The target is the tRNA-specific adenosine deaminase of Haemophilus influenzae, an enzyme that converts adenosine to inosine at the wobble position of tRNA. The site is formed mainly by two of its helices, one near each end of the chain.

The target sequence is: MDAAKVRSEFDEKMMRYALELADKAEALGEIPVGAVLVDDARNIIGEGWNLSIVQSDPTAHAEIIALRNGAKNIQNYRLLNSTLYVTLEPCTMCAGAILHSRIKRLVFGASDYKTGAIGSRFHFFDDYKMNHTLEVTSGVLAEECSQKLSTFFQKRREEKKIEKALLKSLSDK

The starting design, an 88-residue minibinder with three helices, is: SLLHFAAALSGNAPPKSSMSPEQRRIYEMIMDAMRLIRAMKRAVRKERARRRAAGRGGPAEEARLERRIRRMSRKLFARFGREQAKKQ

Predicted complex (target, then binder):
């Protein structure tokens, strides 16, 4: 089997796993972003999903959680030769964490045109020495990743309408 | 209680792709209920903040708000139950 085809099939498998992790975030009322960290032997060494509301932690993005869990699992804060899969293009905060983690490869699904730091809103890795060692693959299961977010925000808008009606009911008299 | 149950379920919930149709229906019902609970909690928080900013946070005002919350909650969940029965 062609090495590029094997890698592409594995990337999709891991992105589907990350989408399942995103479901955990959705169940908690979090933005449904999932991430998985994989070593060079194709073992999952860290998992994460968005926990910012649940943990009252503005830094608790899926990527940050996966990197922290992976580092704890292998007992090393430098995550050499690993690949991070995430369902949404990292923001500037997570791009910085990725830089410090020294991972080999970043794979993401949907682009984030509002805050994405890996080619949409910003291009954080273009001029850094790290750009010579970090491989980026974008668009893996991009439509499925994007649809999960679109559905979530549609439900959030409906929830906000309900909230407004309830607030009006509480505020009368 | 509903919030605690939902949090426990989501911590150990299987992936959606592995759920039976019946499990998926129950899952979606729980998610809809959780959305209602979150909307109610946010509305209550905002109303309390508004009352404090207006100097209306005393015991009598809190007792009135508590009664309004209980009345609102009963109506909301009764409506939710009727809506769920329609989905068959």
């Amino acid at each position: 089997m062609d090495a590029a085809k094997v890698r592409s099939e594995f990337d999709e498998k891991m992105m589907r796993y990350a989408l399942e992790l995103a479901d955990k975030a959705e169940a908690l009322g979090e933005i449904p972003v999932g991430a998985v960290l994989v070593d060079d032997a194709r073992n999952i060494i860290g998992e994460g999903w968005n926990l910012s509301i649940v943990q009252s932690d503005p830094t608790a993005h899926a990527e940050i959680i996966a990197l922290r869990n992976g580092a704890k699992n292998i007992q090393n804060y430098r995550l050499l030769n690993s690949t991070l899969y995430v369902t949404l293009e990292p923001c500037t905060m997570c791009a910085g964490a990725i830089l410090h983690s020294r991972i080999k490869r970043l794979v993401f699904g949907a682009s984030d045109y509002k805050t994405g730091a890996i080619g949409s809103r910003f291009h954080f890795f273009d001029d850094y020495k790290m750009n010579h060692t970090l491989e980026v693959t974008s668009g893996v299961l991009a439509e499925e990743c994007s649809q999960k977010l679109s559905t979530f925000f549609q439900k959030r808008r409906e929830e906000k309408k309900i909230e407004k009606a309830l607030l009006k009911s509480l505020s009368d008299k | 209680s509903l919030l605690h149950f939902a949090a426990a379920l989501s911590g150990n919930a299987p992936p959606k792709s592995s759920m039976s149709p019946e499990q998926r229906r129950i899952y979606e019902m729980i998610m809809d209920a959780m959305r209602l609970i979150r909307a109610m909690k946010r509305a209550v928080r905002k109303e309390r903040a508004r009352r404090r900013a207006a100097g209306r946070g005393g015991p009598a005002e809190e007792a009135r708000l508590e009664r309004r919350i209980r009345r609102m909650s009963r109506k909301l969940f009764a409506r939710f139950g009727r809506e769920q029965a329609k989905k068959q």

All structures and outcomes described here are computed predictions, with no experiment behind them.

At the start, the binder's second helix lies along the target's C-terminal helix, meeting the acidic Glu159 and Glu163 and the nonpolar Ile162, Leu166, Leu167 and Leu170. Its third helix also covers target Leu166 and Leu170, while its first helix and the following loop reach the target's N-terminal helix, between Glu20 and Ala27. Each design is made from, and compared with, the best so far, called the baseline.

With L76A, the predicted hold of the binder on the target tightens slightly. Leu76, in the binder's third helix, rests against target Leu166, which alanine only grazes. The contacts do not explain why the smaller side chain helps. The swap enters the baseline.

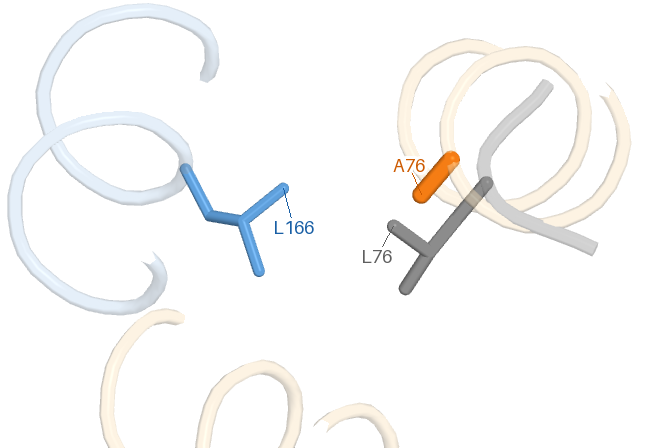
L76A is shown beside target Leu166, with the old side chain in gray, the new in orange and the target residue in blue. Here and below, any dashes link polar atoms that lie close in one sampled model; the discussion ignores those that don't recur across predictions.

The variant combining S10A, A63R and A78R is predicted to bind about as well as the baseline. Binder Ser10, in the first helix, has only a marginal contact with target Leu28 to lose, and neither third-helix position engages the target before or after. The swaps are set aside.

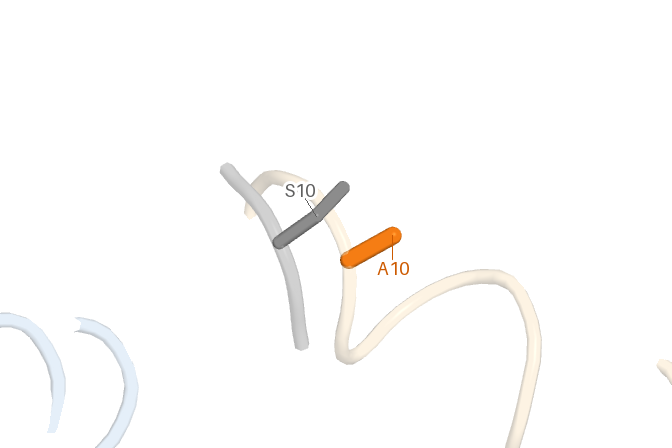
S10A is shown with no target residue near enough to draw.

If the binder is given A39K, it is expected to bind far worse. Ala39, in its second helix, fits against target Ile162 and Glu163, and with lysine the complex can no longer be modelled with confidence. Although nearby glutamates might seem to invite a positive charge, there is probably no room for so long a side chain. Alanine stays.

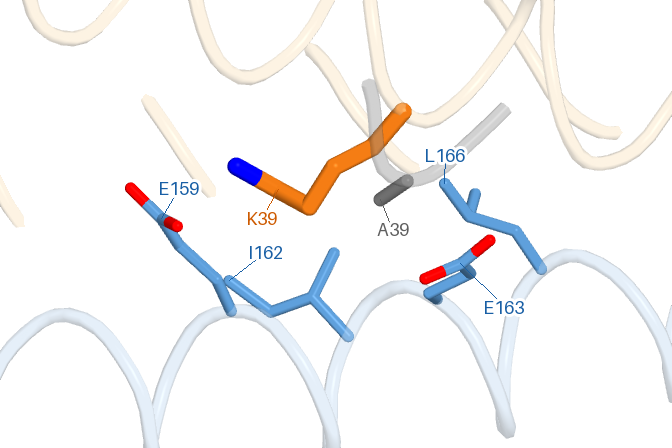
A39K is shown with target Glu159, Ile162, Glu163 and Leu166.

Should the binder carry A43V, its computed affinity holds steady. One turn further along the binder helix, Ala43 lies against target Leu166 and Leu167. Valine keeps both contacts and also reaches target Glu163, so a little more nonpolar bulk appears to fit without offering an advantage. The baseline is unchanged.

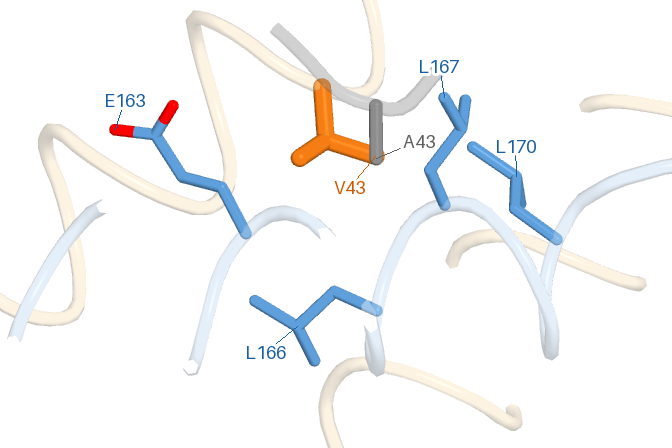
A43V is shown with target Glu163, Leu166, Leu167 and Leu170.

With R42K, the modelled hold on the target is much the same. Arg42, in the binder's second helix, forms salt bridges with target Glu159 and Glu163. Lysine preserves the first and still leans on Glu163, suggesting that either long, positive side chain suits this acidic patch. Arginine is retained.

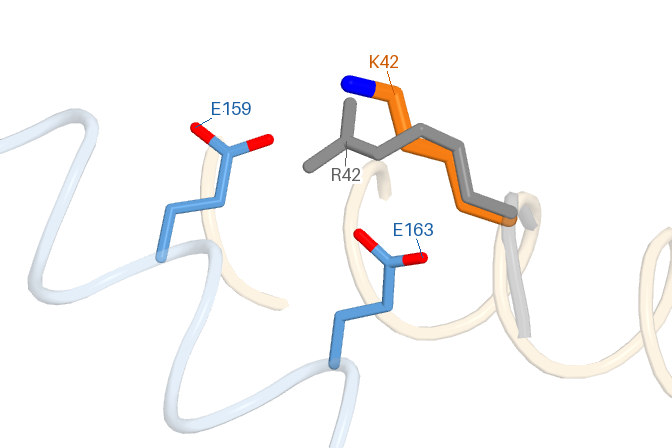
R42K is shown with target Glu159 and Glu163.

The M34I variant is expected to match the baseline in binding. Binder Met34, also in the second helix, merely brushes target Ala27, and isoleucine makes no lasting contact. Little seems to depend on that touch, and this design is not taken forward.

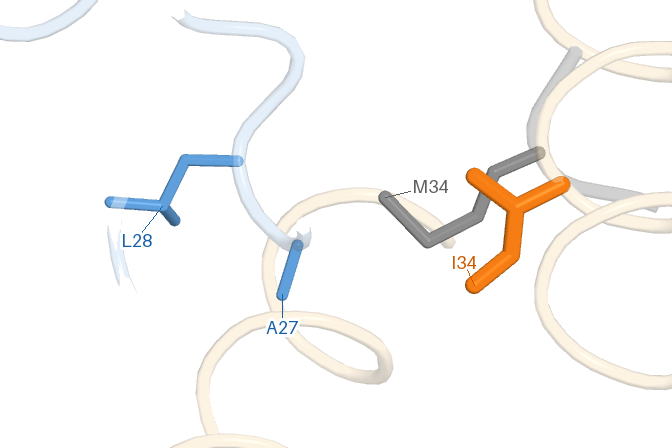
M34I is shown with target Ala27 and Leu28.

Given A43K, the binder is predicted to bind far worse. The alanine that sits against target Leu166 and Leu167 becomes long and charged, and no reliable placement of the binder emerges. Since valine is tolerated here, the likely difficulty is lysine's length, the cost of burying its charge among leucines, or both. The swap is dropped.

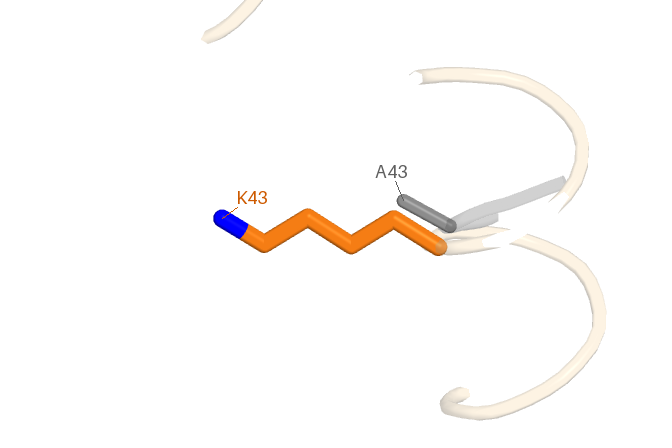
A43K is shown with the old binder laid onto the new pose and no target residue near enough to draw.

Should the binder carry A7Q, G11V and M34I together, its predicted affinity rises. In its first helix, Ala7 and Gly11 have no stable contact with the target. Their replacements both meet target Leu28, and the valine also lies against target Lys24 and forms a backbone hydrogen bond with it. Binder position 34 still only skims target Ala27.

Because M34I alone changes little, the gain plausibly comes from the first helix covering the nonpolar surface of that leucine and lysine, although no single swap can be credited. All three join L76A in the baseline.

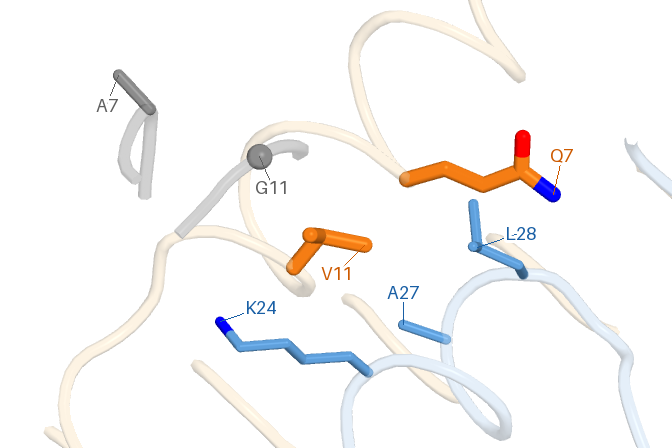
G11V and A7Q are shown with target Lys24, Ala27 and Leu28, the old binder laid onto the new pose.

With R50Y, the computed hold is essentially unchanged. Binder Arg50, late in the second helix, just reaches target Ser171, and tyrosine finds no regular partner. An aromatic ring apparently has little to cover at this edge of the site, and arginine remains.

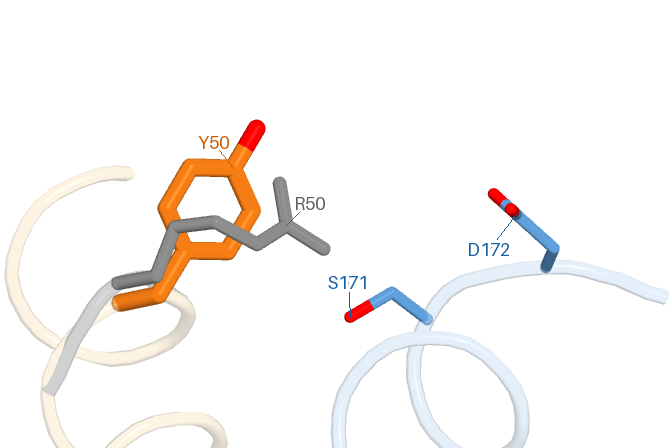
R50Y is shown with target Ser171 and Asp172.

The K16Q variant binds about as well in the prediction. Binder Lys16, in the loop after the first helix, forms a salt bridge with target Asp23 but sits near the like charge of target Lys148. Glutamine hydrogen-bonds to the aspartate instead, so the lost attraction and the relieved repulsion may offset each other. Lysine is kept.

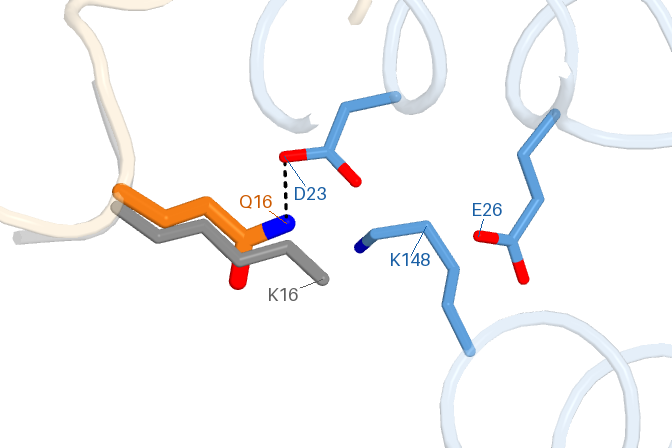
K16Q is shown with target Asp23, Glu26 and Lys148.

If the binder is given V11I, it is expected to bind no differently. Isoleucine reproduces valine's backbone hydrogen bond to target Lys24 and its packing against Lys24 and Leu28. The extra carbon seems to add little, and valine stays.

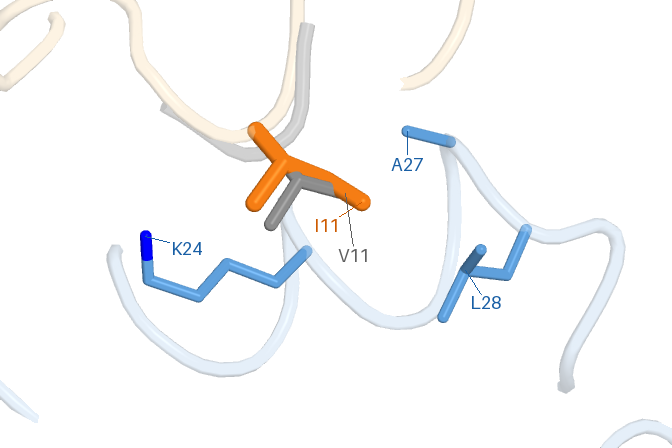
V11I is shown with target Lys24, Ala27 and Leu28.

Should the binder carry I69L, its modelled affinity stays level. Either isomer at this third-helix position makes only glancing contact with target Leu170, which may be why moving the branch point matters so little. The baseline keeps isoleucine.

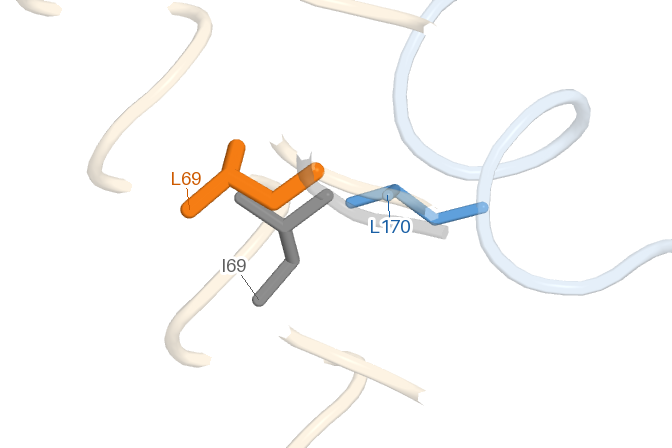
I69L is shown with target Leu170.

With V11L, the predicted hold neither tightens nor loosens appreciably. Leucine also covers target Lys24 and Leu28 and preserves the backbone hydrogen bond. Valine, which is retained, thus performs like both larger residues, suggesting that this spot accepts aliphatic side chains without demanding an exact shape.

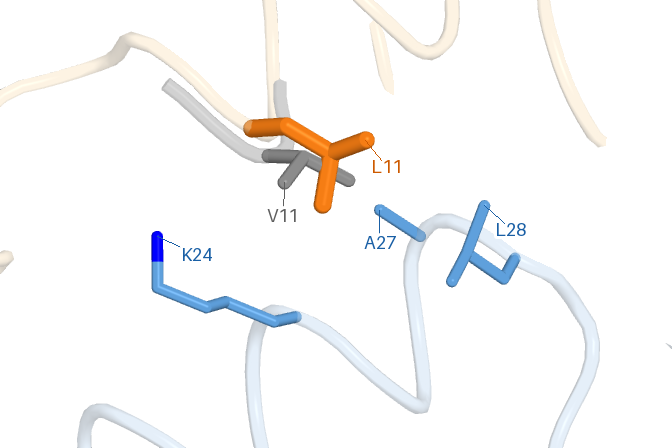
V11L is shown with target Lys24, Ala27 and Leu28.

The K16R variant is computed to bind much like the baseline. Arginine inherits both the salt bridge with target Asp23 and the proximity to target Lys148, so the balance of charges is presumably similar. Neither replacement at this loop position displaces lysine.

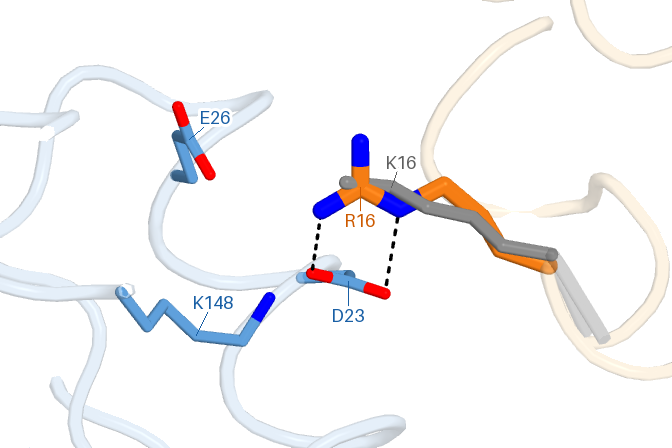
K16R is shown with target Asp23, Glu26 and Lys148.

If the binder receives M31N, R35W and A43N, it is predicted to bind far worse. All three lie in its second helix. Binder Met31 rests on target Glu26 and Ala27, whereas asparagine scarcely reaches the latter. Binder Arg35 pairs with target Glu26 and lies along Lys155 and Glu159; tryptophan gives up that salt bridge, hydrogen-bonds to Glu159 and extends over Ile162 and Glu163. Binder Asn43 hydrogen-bonds to the backbone of target Glu163 but loses alanine's contact with Leu166.

Binder Ala39 also parts from target Ile162, and binder Arg38 loses its salt bridge with target Glu159. The new hydrogen bonds seem a poor exchange for nonpolar packing and charge pairing, but the loss cannot be assigned to one swap. None is kept.

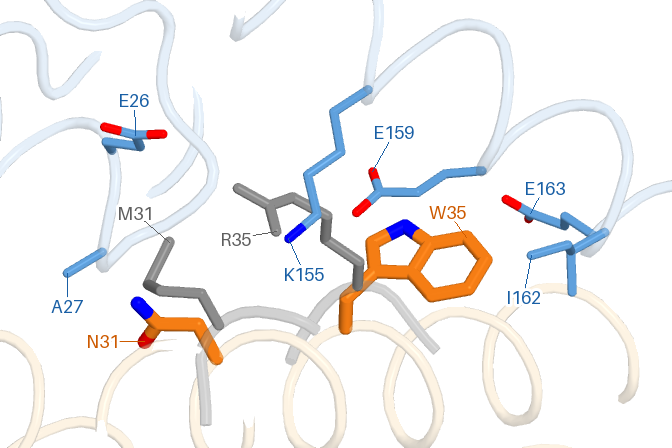
R35W and M31N are shown with target Glu26, Ala27, Lys155, Glu159, Ile162 and Glu163.

Should the binder carry I37L, its predicted affinity rises slightly. Neither side chain at this second-helix position has a persistent contact with the target, so the interface offers no explanation for the small gain. The swap joins the baseline.

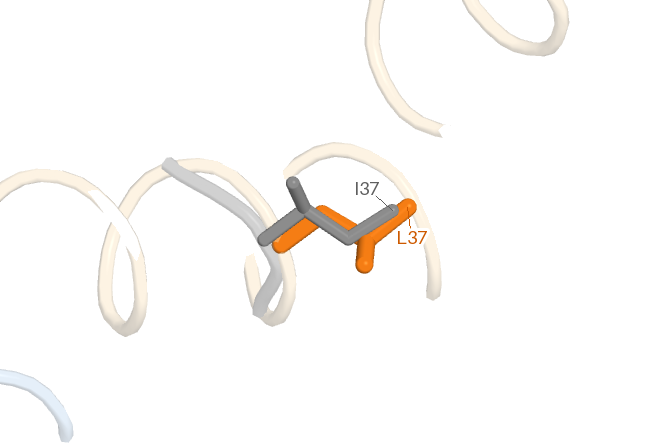
I37L is shown with no target residue near enough to draw.

With S17D, M40V and R56H, the expected hold is about the same. Binder Ser17, in a loop, lightly touches target Glu20, a contact that aspartate lacks. Valine takes over from methionine in the second helix against target Leu166, suggesting some latitude in nonpolar size, while binder loop position 56 stays out of contact. These swaps are not adopted.

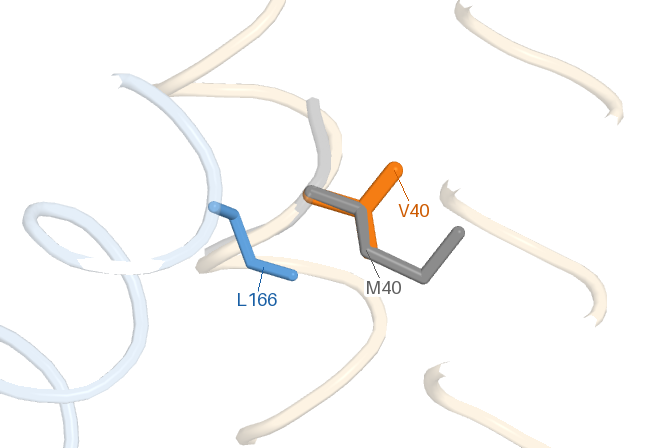
M40V is shown with target Leu166.

The I26T variant is predicted to bind about as well as the baseline. This position in the binder's second helix has no steady target partner with either residue, consistent with its indifference to a smaller, more polar side chain. Isoleucine remains.

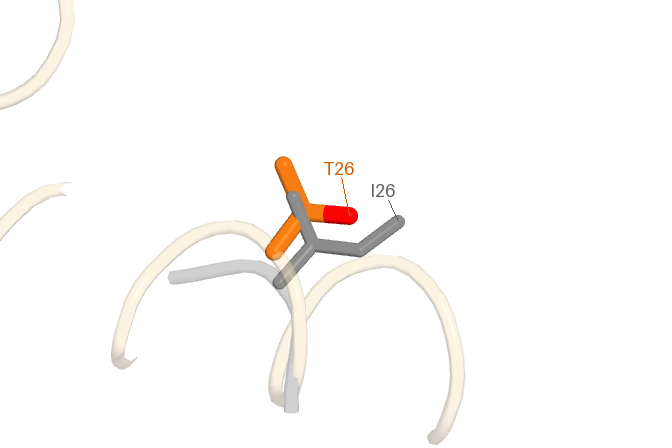
I26T is shown with no target residue near enough to draw.

The best design overall carries A7Q, G11V, M34I, I37L and L76A. It is predicted to bind far better than the start, and its interface is modelled with confidence.

Its sequence is: SLLHFAQALSVNAPPKSSMSPEQRRIYEMIMDAIRLLRAMKRAVRKERARRRAAGRGGPAEEARLERRIRRMSRKAFARFGREQAKKQ

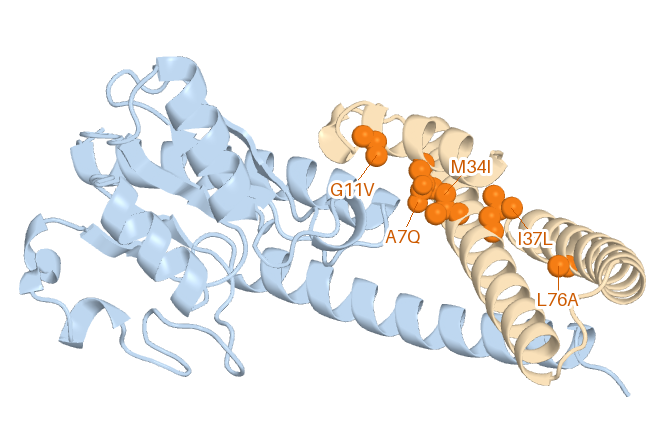
The whole complex is shown with the target in pale blue, the binder in pale orange and the side chains that differ from the start as orange spheres.

The predictions favor a binder whose second helix fits closely against the target's C-terminal helix. Small side chains suit the centre: alanine at binder position 39, against target Ile162 and Glu163, and alanine or valine at 43, against target Leu166 and Leu167. Binder Met40 and Met72 add nonpolar cover over target Leu166. Alongside, binder Arg38, Arg42 (or lysine) and Lys46 complement target Glu159 and Glu163, while binder Glu47 and Arg68 supply hydrogen bonds around target Ser169 to Ser171. Several of these roles rest on modelled contacts alone.

At the target's N-terminal helix, the favored arrangement pairs binder Gln7 with valine, isoleucine or leucine at position 11, covering target Lys24 and Leu28. Lysine, arginine or glutamine at binder position 16 serves target Asp23, and binder Met31 and Arg35 meet target Glu26. The changes to avoid, on these predictions, are lysine at binder position 39 or 43 and the combination of asparagines at 31 and 43 with tryptophan at 35.